The surface that the binder covered on ribosomal protein S11 from Galdieria was mostly the face of a β-sheet. Hydrophobic side chains and threonines lay across its middle, with loops and lysine- and arginine-bearing helices at its edges.

Target sequence: MSLSNLSQIAKTAVAHVLATSNNTFVTVTTPKGKVMKIFSAGLVGFKKCRRGTSLAGFTVGYEAGKVVKDRGYSLIEVRLKGFGVGRESAIQGLNRAGLNIVGFYDVTPVPHNGSRPPKARRL

Starting sequence of the 64-residue minibinder: DDDDDDLDDLVALLELQFEIDENFRKKYKKEYKKYLKTGNKKAFVKFLKKKSKLARSIFKAVLQ

Backbone model:
């Protein structure tokens, strides 16, 4: 069993991706949970109507990943919230920044309180 | 393109901060409980913007 597993866990940053219908946010934290920086499409240069685009999400992820790399981290865990269009593209941006994504966790709160679904809607 | 969408994004990011940062959670526990009880998003955001540098950076991230 490799002793480096404990060292690897201690060196894994966390990216919290919040993909809303109008924007994509990436919050990068240390392994201990201390926020390093918060990125949004606006902060990386996208105007209002472009903030909810896939390209904006990618750019946010890429810029956040660069900060994580500059801090000396090579491993990142991704926590996903929301179903905005930038959700997957932010992951792609983190990867393009050169980080190794070691895990994905969807933490979207989805209360489903026994509402009557329509008939089976696979199609 | 509504102020309600920006407010919802602000609240979502602040809720995330309560989830990830124990010190933030402990410091503002009373106001978070008040928000959960009343549902008053505007008061919640306004209070935290006034008291927290991190909340002000969240405000910039959403509105810029």
């Amino acid at each position: 069993m490799s002793l480096s597993n404990l060292s690897q866990i201690a060196k894994t940053a966390v990216a919290h991706v919040l993909a809303t219908s109008n924007n994509t946010f990436v919050t990068v934290t240390t392994p201990k949970g201390k926020v390093m920086k918060i990125f949004s499409a606006g902060l990386v240069g996208f105007k209002k109507c472009r903030r909810g685009t896939s390209l904006a999400g990618f750019t946010v992820g890429y810029e956040a990943g660069k900060v994580v790399k500059d801090r000396g981290y090579s491993l990142i865990e991704v926590r996903l919230k929301g179903f905005g269009v930038g959700r997957e593209s932010a992951i792609q941006g983190l990867n393009r920044a050169g980080l190794n994504i070691v895990g994905f966790y969807d933490v979207t709160p989805v209360p489903h309180n026994g509402s009557r679904p329509p008939k089976a809607r696979r199609l | 393109d509504d102020d309600d969408d920006d407010l919802d994004d602000l609240v979502a990011l602040l809720e995330l901060q309560f989830e990830i940062d124990e010190n933030f959670r402990k410091k503002y526990k009373k106001e978070y409980k008040k928000y959960l009880k009343t549902g008053n998003k505007k008061a919640f955001v306004k209070f935290l913007k006034k008291k927290s540098k991190l909340a002000r950076s969240i405000f910039k991230a959403v509105l810029q």

The binder met this surface with its first and fourth helices. From the first, D9 hydrogen-bonded to target T20, L13 rested on target L18 and F25, and E19 formed a salt bridge with target K81. From the fourth, I58 lay against target I38, V62 against target F25, and the backbone of A61 hydrogen-bonded to target S40. Nothing here was measured: the structures were predicted, and each change in binding reflects a model's assessment of the interface.

In this binder, D2S+L16V was predicted to boost binding. D2 had made no lasting contact, whereas serine hydrogen-bonded to target K48. L16 had only grazed target H16 and T27, but valine settled against target L18. Binder A12 also gained contact with target L18, and binder I20 with target T29. The shorter side chain may have let the helix sit closer, although either replacement could have supplied the gain. This mutant became the current lead.

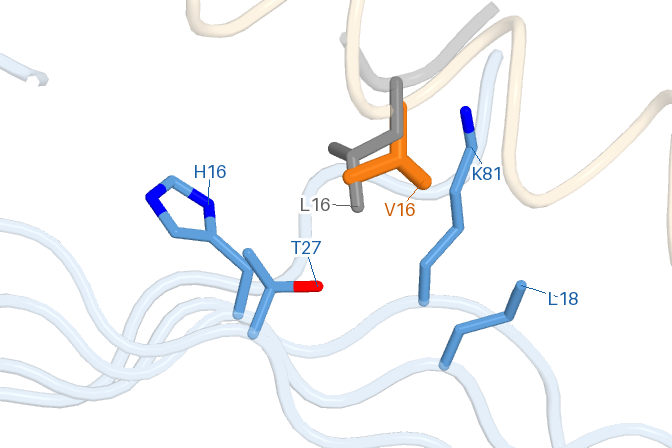
L16V beside target H16, L18, T27 and K81, with the old side chain gray, the new one orange and target residues blue. The close-ups each come from a single predicted structure, whose polar contacts are dashed; the text follows the consensus of the predictions, so the two can differ.

With Y28F+V45A, the modelled hold of the binder on the target tightened. These positions, in the second and third helices, had no steady contact with the target before or after, so the contacts did not explain the gain. An effect on the binder's own packing was one possibility. Both replacements joined the current lead.

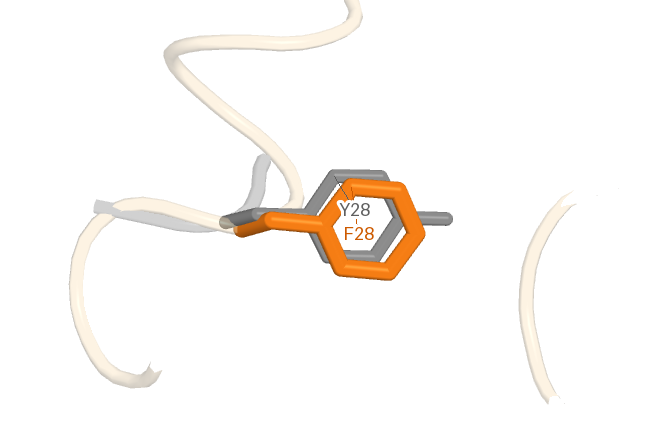
Y28F, with no target residue near enough to be drawn.

The likely effect of D5S+A12T was that binding got weaker. Serine hydrogen-bonded to target N22, which D5 had simply rested against, and threonine kept the contact of A12 with target L18. Binder L54 also gained contact with target V35. These contacts offered no clear cause, though a polar, β-branched threonine may have suited a helix facing leucine less well than alanine. The current lead stayed.

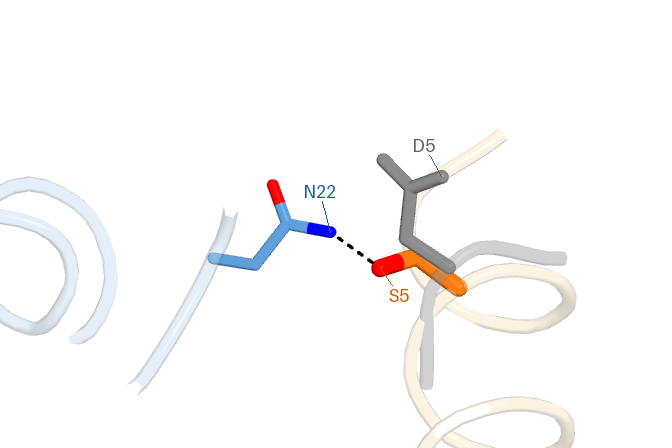
D5S beside target N22.

In this binder, L13R+Q64N was predicted to reduce binding sharply. Arginine still lay on target L18 and F25 and added a hydrogen bond to target T27, but it brought a charge into a hydrophobic patch, probably at a cost. At the binder's tip, the shorter asparagine kept the backbone hydrogen bond to target R51 but lost target L43. Binder S2 also let go of target K48, and binder I58 of target I38. Neither replacement was kept.

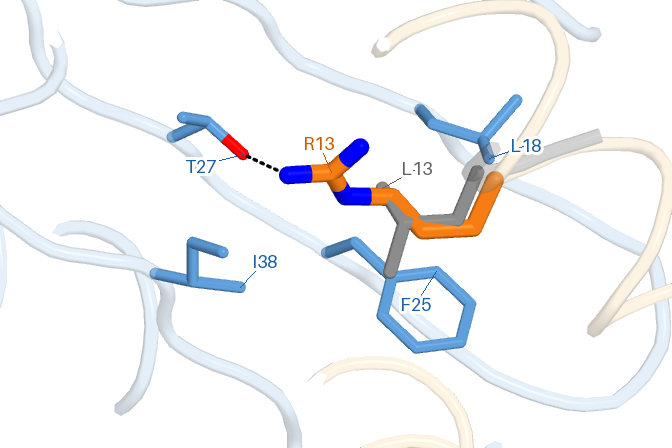
L13R among target L18, F25, T27 and I38.

With V16T+E19D, the predicted hold loosened greatly, and the model could not place the binder with confidence. In the current lead, V16 had sat lightly against target H16, L18 and K81, while E19 paired with that lysine. Threonine swapped a methyl for a hydroxyl and aspartate shortened the acid's reach, but without a reliable pose neither could be singled out. The mutant was dropped.

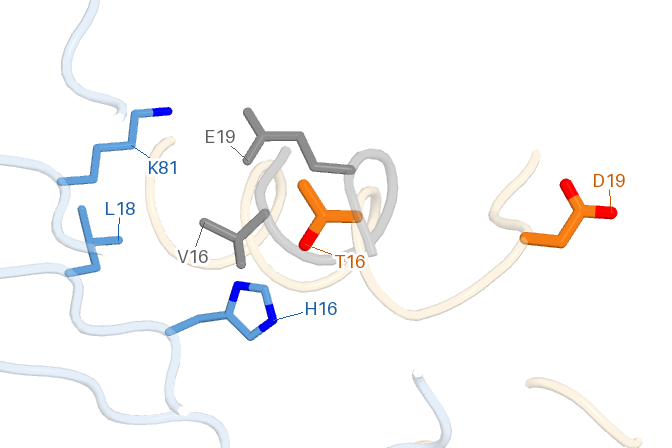
V16T+E19D near target H16, L18 and K81.

The likely effect of F18L+I58A was that binding got stronger. Binder position 18 made no steady contact in either form. In the fourth helix, I58 had pressed on target I38, which alanine only brushed. Meanwhile binder L13 and Q17 both reached I38, and Q17 hydrogen-bonded to target T27. Removing bulk from one helix may have made room for the other, though F18L could also have contributed. This mutant became the current lead.

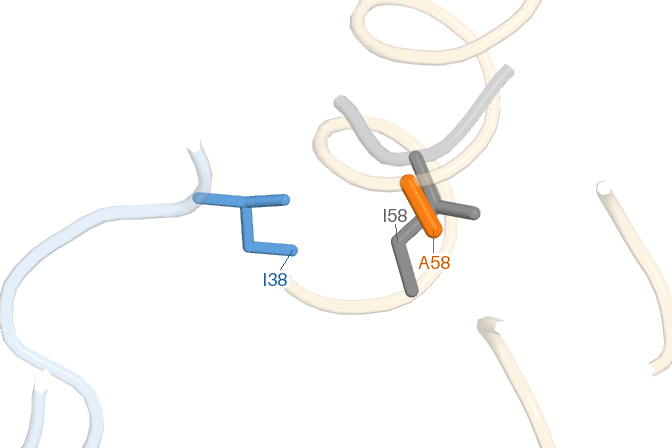
I58A beside target I38.

In this binder, D21E+A61E was expected to reduce binding substantially. The loop residue D21 had skimmed target G33, and glutamate reached target V35. A61 had fitted against target F25, whereas E61 lost that contact and hydrogen-bonded to target S40. Binder E15 gained a salt bridge with target K81, but binder L13, Q17 and L54 lost their links to target I38, T27 and V35, respectively. A large, charged residue at 61 plausibly disturbed the fit. The current lead stood.

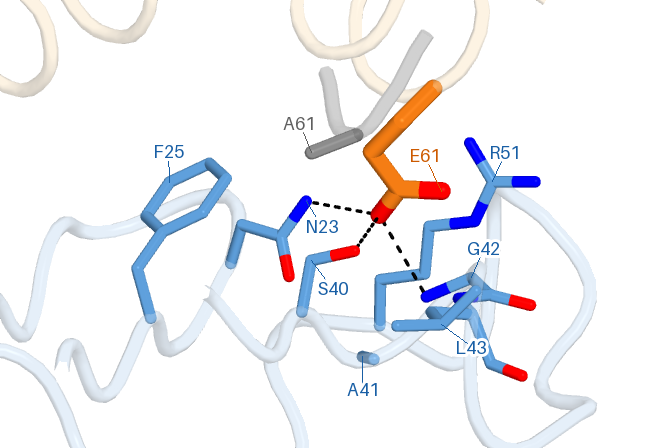
A61E near target F25, S40, L43 and R51, with the old binder laid onto the new pose.

With D9T+L13M, the computed hold loosened markedly, and the binder adopted a different pose. D9 had hydrogen-bonded to target T20 and lain against target F25, whereas threonine sat at target I38 and S40. Methionine retained only I38 of the target trio that L13 had touched, losing L18 and F25. The original pair seemed to help fix the first helix on the sheet, and it was retained.

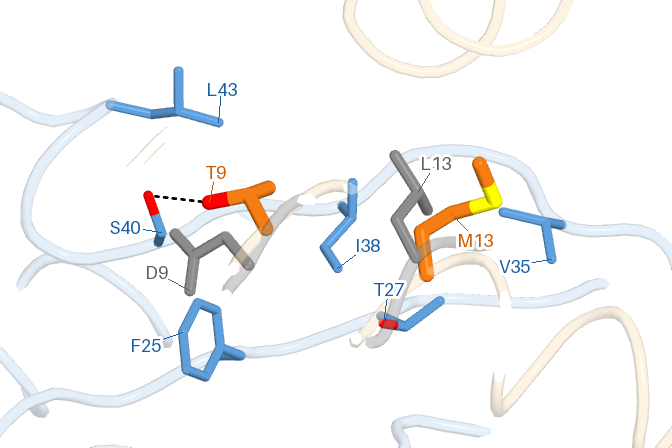
D9T+L13M near target F25, T27, I38 and S40, with the old binder laid onto the new pose.

The likely effect of Q17L+S57R was that binding got neither stronger nor weaker. Leucine preserved the contact of Q17 with target I38 but could not hydrogen-bond to target T27. S57 had only brushed I38, and arginine reached the backbone of target M36. One hydrogen bond may have offset the other, or neither mattered much. The current lead was unchanged.

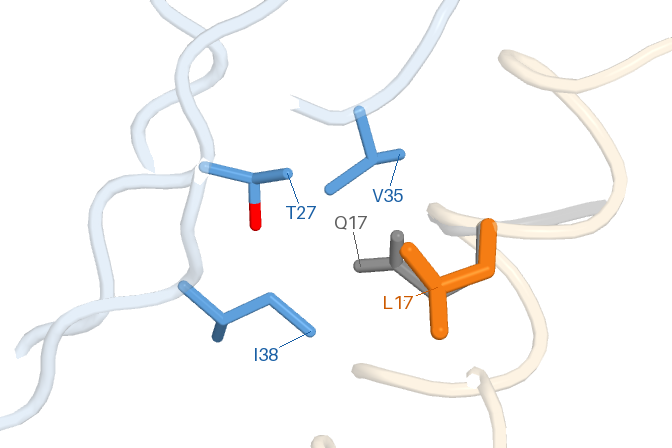
Q17L beside target T27, V35 and I38.

In this binder, D21S+A58I was predicted to reduce binding. Serine gave up the faint contact of D21 with target G33. The restored isoleucine pressed on target I38 again, while binder L13 and Q17 lost that residue and binder A61 lost target F25. This partly reversed the rearrangement seen with F18L+I58A, supporting the idea that bulk at 58 crowded out other contacts. The mutant was set aside.

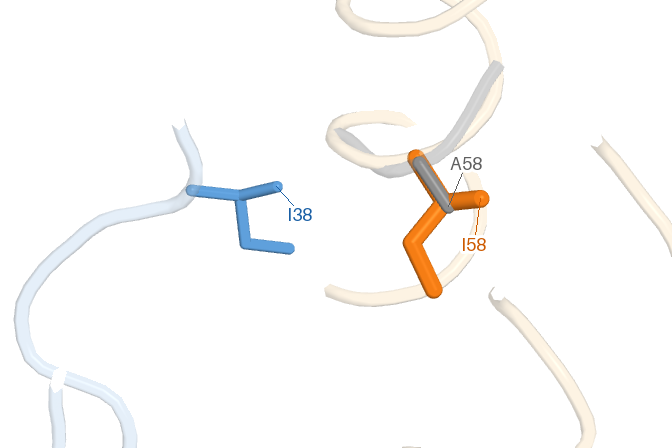
A58I beside target I38.

With D9V+Q17N, the modelled hold loosened severely, and no reliable pose emerged. Valine could not supply the hydrogen bond from D9 to target T20, and asparagine may have been too short to reach target T27 and I38 as Q17 had. Because Q17L had been tolerated, suspicion fell more on position 9, without proof. The current lead remained.

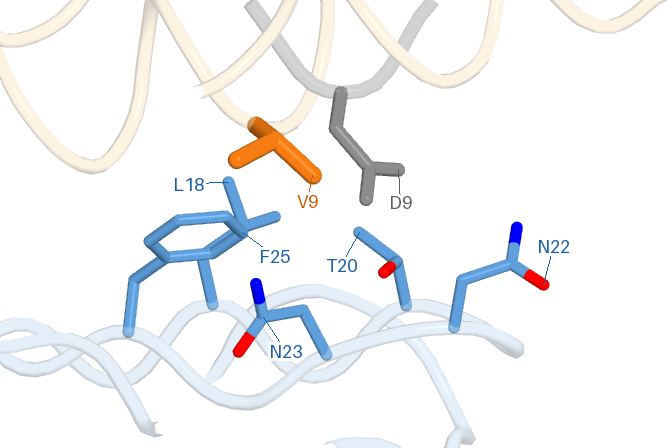
D9V near target T20, N22 and F25, with the mutant laid onto the earlier design's pose.

The likely effect of L54F+A61S was that binding got much weaker. L54 had covered target V35, but phenylalanine lay on target I38, displacing binder Q17, it seemed, which lost both I38 and target T27. Serine at 61 hydrogen-bonded to target S40 and touched target L43, but left target F25. Crowding at I38 and the lost nonpolar contact were both plausible causes. Neither replacement was adopted.

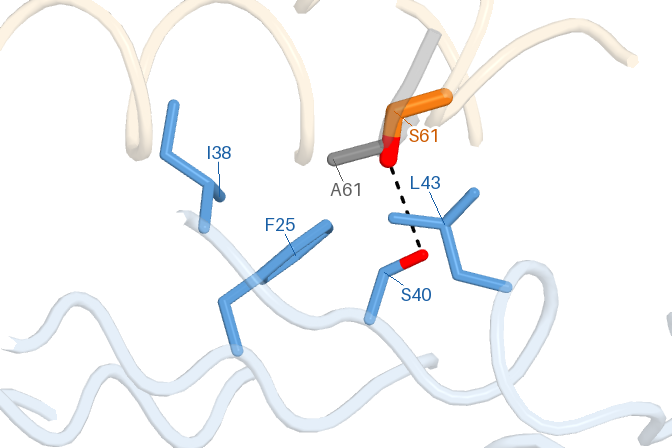
A61S among target F25, I38, S40 and L43.

In this binder, V16L+S57Y was predicted to reduce binding steeply. Leucine kept the contact of V16 with target L18 but lost target K81, and tyrosine found no steady partner where S57 had brushed target I38. The pose shifted: binder D5 traded target N22 for a salt bridge with target R51, binder D6 lost its salt bridge with target K48, and binder A12 left target L18. The result fitted a preference for valine at 16, though tyrosine might have been responsible. The current lead held.

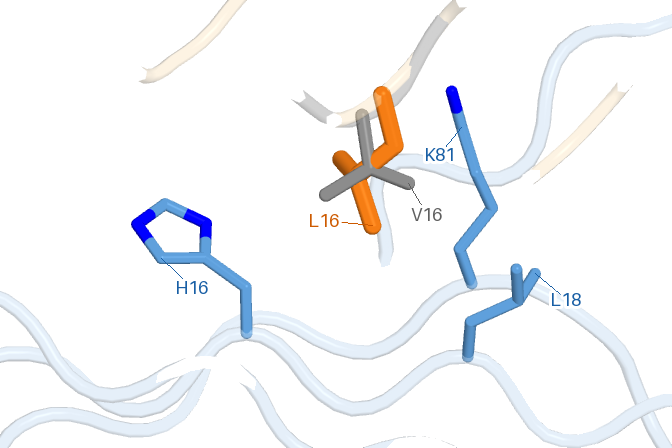
V16L beside target H16, L18 and K81.

With L54E+A61Y, the expected hold loosened considerably. Glutamate abandoned target V35, a nonpolar partner better suited to leucine. Tyrosine lay on target G42 and L43, with a backbone hydrogen bond to target R51, instead of occupying alanine's place at target F25 and S40. The pose shifted, separating binder K60 from L43 and breaking the bond from binder Q64 to R51. The ring was probably too large for that place, and the mutant was discarded.

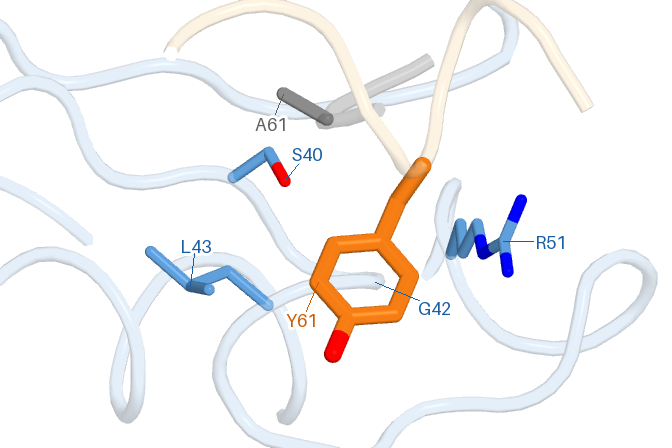
A61Y near target S40, G42, L43 and R51, with the old binder laid onto the new pose.

The likely effect of Q17L+I20L was that binding stayed about the same. L17 again kept target I38 without bonding to target T27. L20 covered target H16, T27 and T29 as isoleucine had, exchanging target G33 for R79. Binder D21 gained a hydrogen bond to the backbone of target V35, while binder D6 lost target K48. Similar nonpolar coverage apparently sufficed, but the current lead was not replaced.

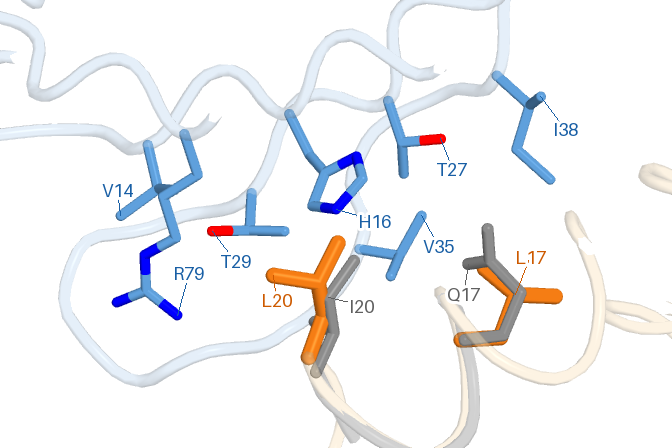
Q17L+I20L near target H16, T27, T29, I38 and R79.

In this binder, A58K+K60Q was computed to reduce binding heavily. Lysine at 58 pressed on target I38, which alanine had only skimmed, and binder Q17 lost that contact, as it had with isoleucine there. Glutamine gave up the contact of K60 with target L43. Binder I20 moved from target T29 to V35, which binder L54 lost. Bulk at 58 was again a suspect, alongside the loss at 60. Both replacements were left behind.

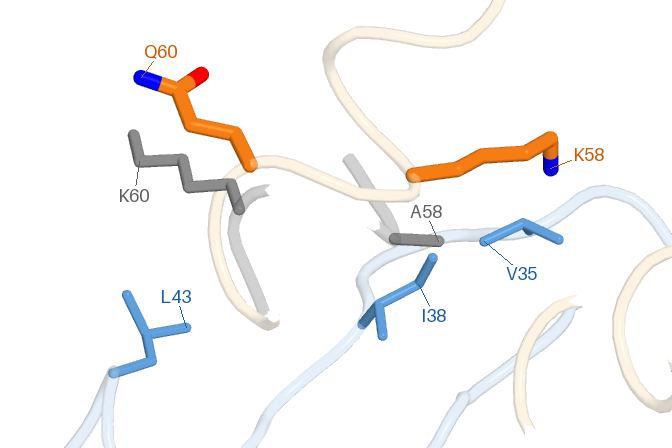
A58K+K60Q near target V35, I38 and L43.

With D6L+D21N, the predicted hold was essentially unchanged. Leucine gave up the salt bridge from D6 to target K48, and asparagine skimmed target G33 much as D21 had. Salt bridges at an exposed edge compete with water, which may explain why this one seemed dispensable. The current lead stayed.

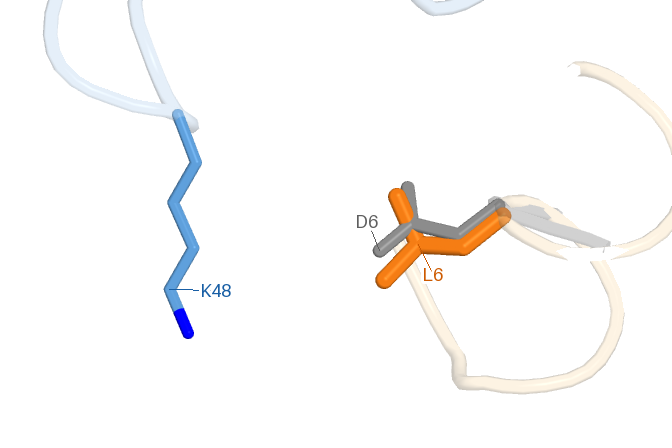
D6L beside target K48.

The likely effect of D5E+E19N was that binding got neither stronger nor weaker. Glutamate rested on target N22 as D5 had, while asparagine lost the salt bridge from E19 to target K81. That bridge also appeared optional, hinting that its loss alone would not explain the result of V16T+E19D. This mutant was not carried forward.

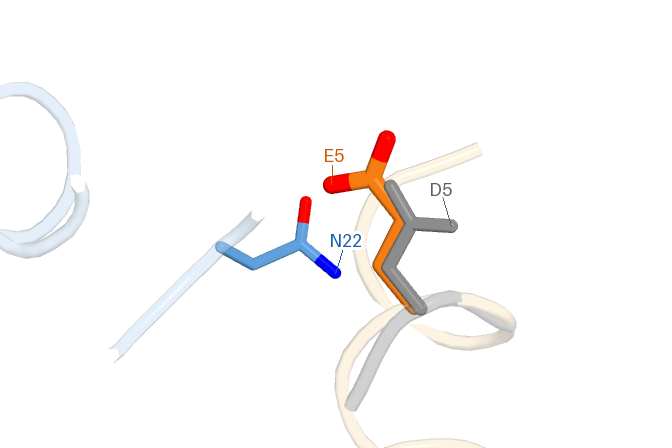
D5E beside target N22.

The best design overall therefore carried D2S+L16V+F18L+Y28F+V45A+I58A. It had a confidently modelled interface and was predicted to bind far better than the starting design.

Final sequence: DSDDDDLDDLVALLEVQLEIDENFRKKFKKEYKKYLKTGNKKAFAKFLKKKSKLARSAFKAVLQ

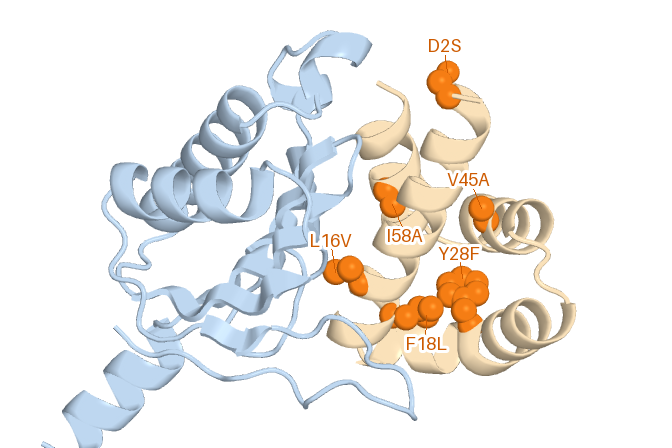
The whole final complex, with the target pale blue, the binder pale orange and side chains that differ from the start as orange spheres.

Although paired replacements left individual credit uncertain, the predictions favored compact, nonpolar coverage of target L18, F25 and I38. On the binder's first helix, that meant leucine at 13, flanked by alanine at 12 and valine at 16, with aspartate at 9 hydrogen-bonding to target T20. Position 17 accepted glutamine or leucine against target I38, and position 20 isoleucine or leucine over target H16, T27 and T29. On the fourth helix, the predictions favored leucine at 54 against target V35, alanine at 58 to leave room around target I38, and alanine at 61 beside V62 on target F25. Binder K60 and Q64 covered target L43 at the edge.

The salt bridges to target K48 and K81 seemed less important, and new hydrogen bonds did not rescue mutants that disturbed the central packing. The changes to avoid, on these predictions, were a charge at 13, bulk at 58, larger or polar residues at 54 and 61, and loss of the aspartate at 9.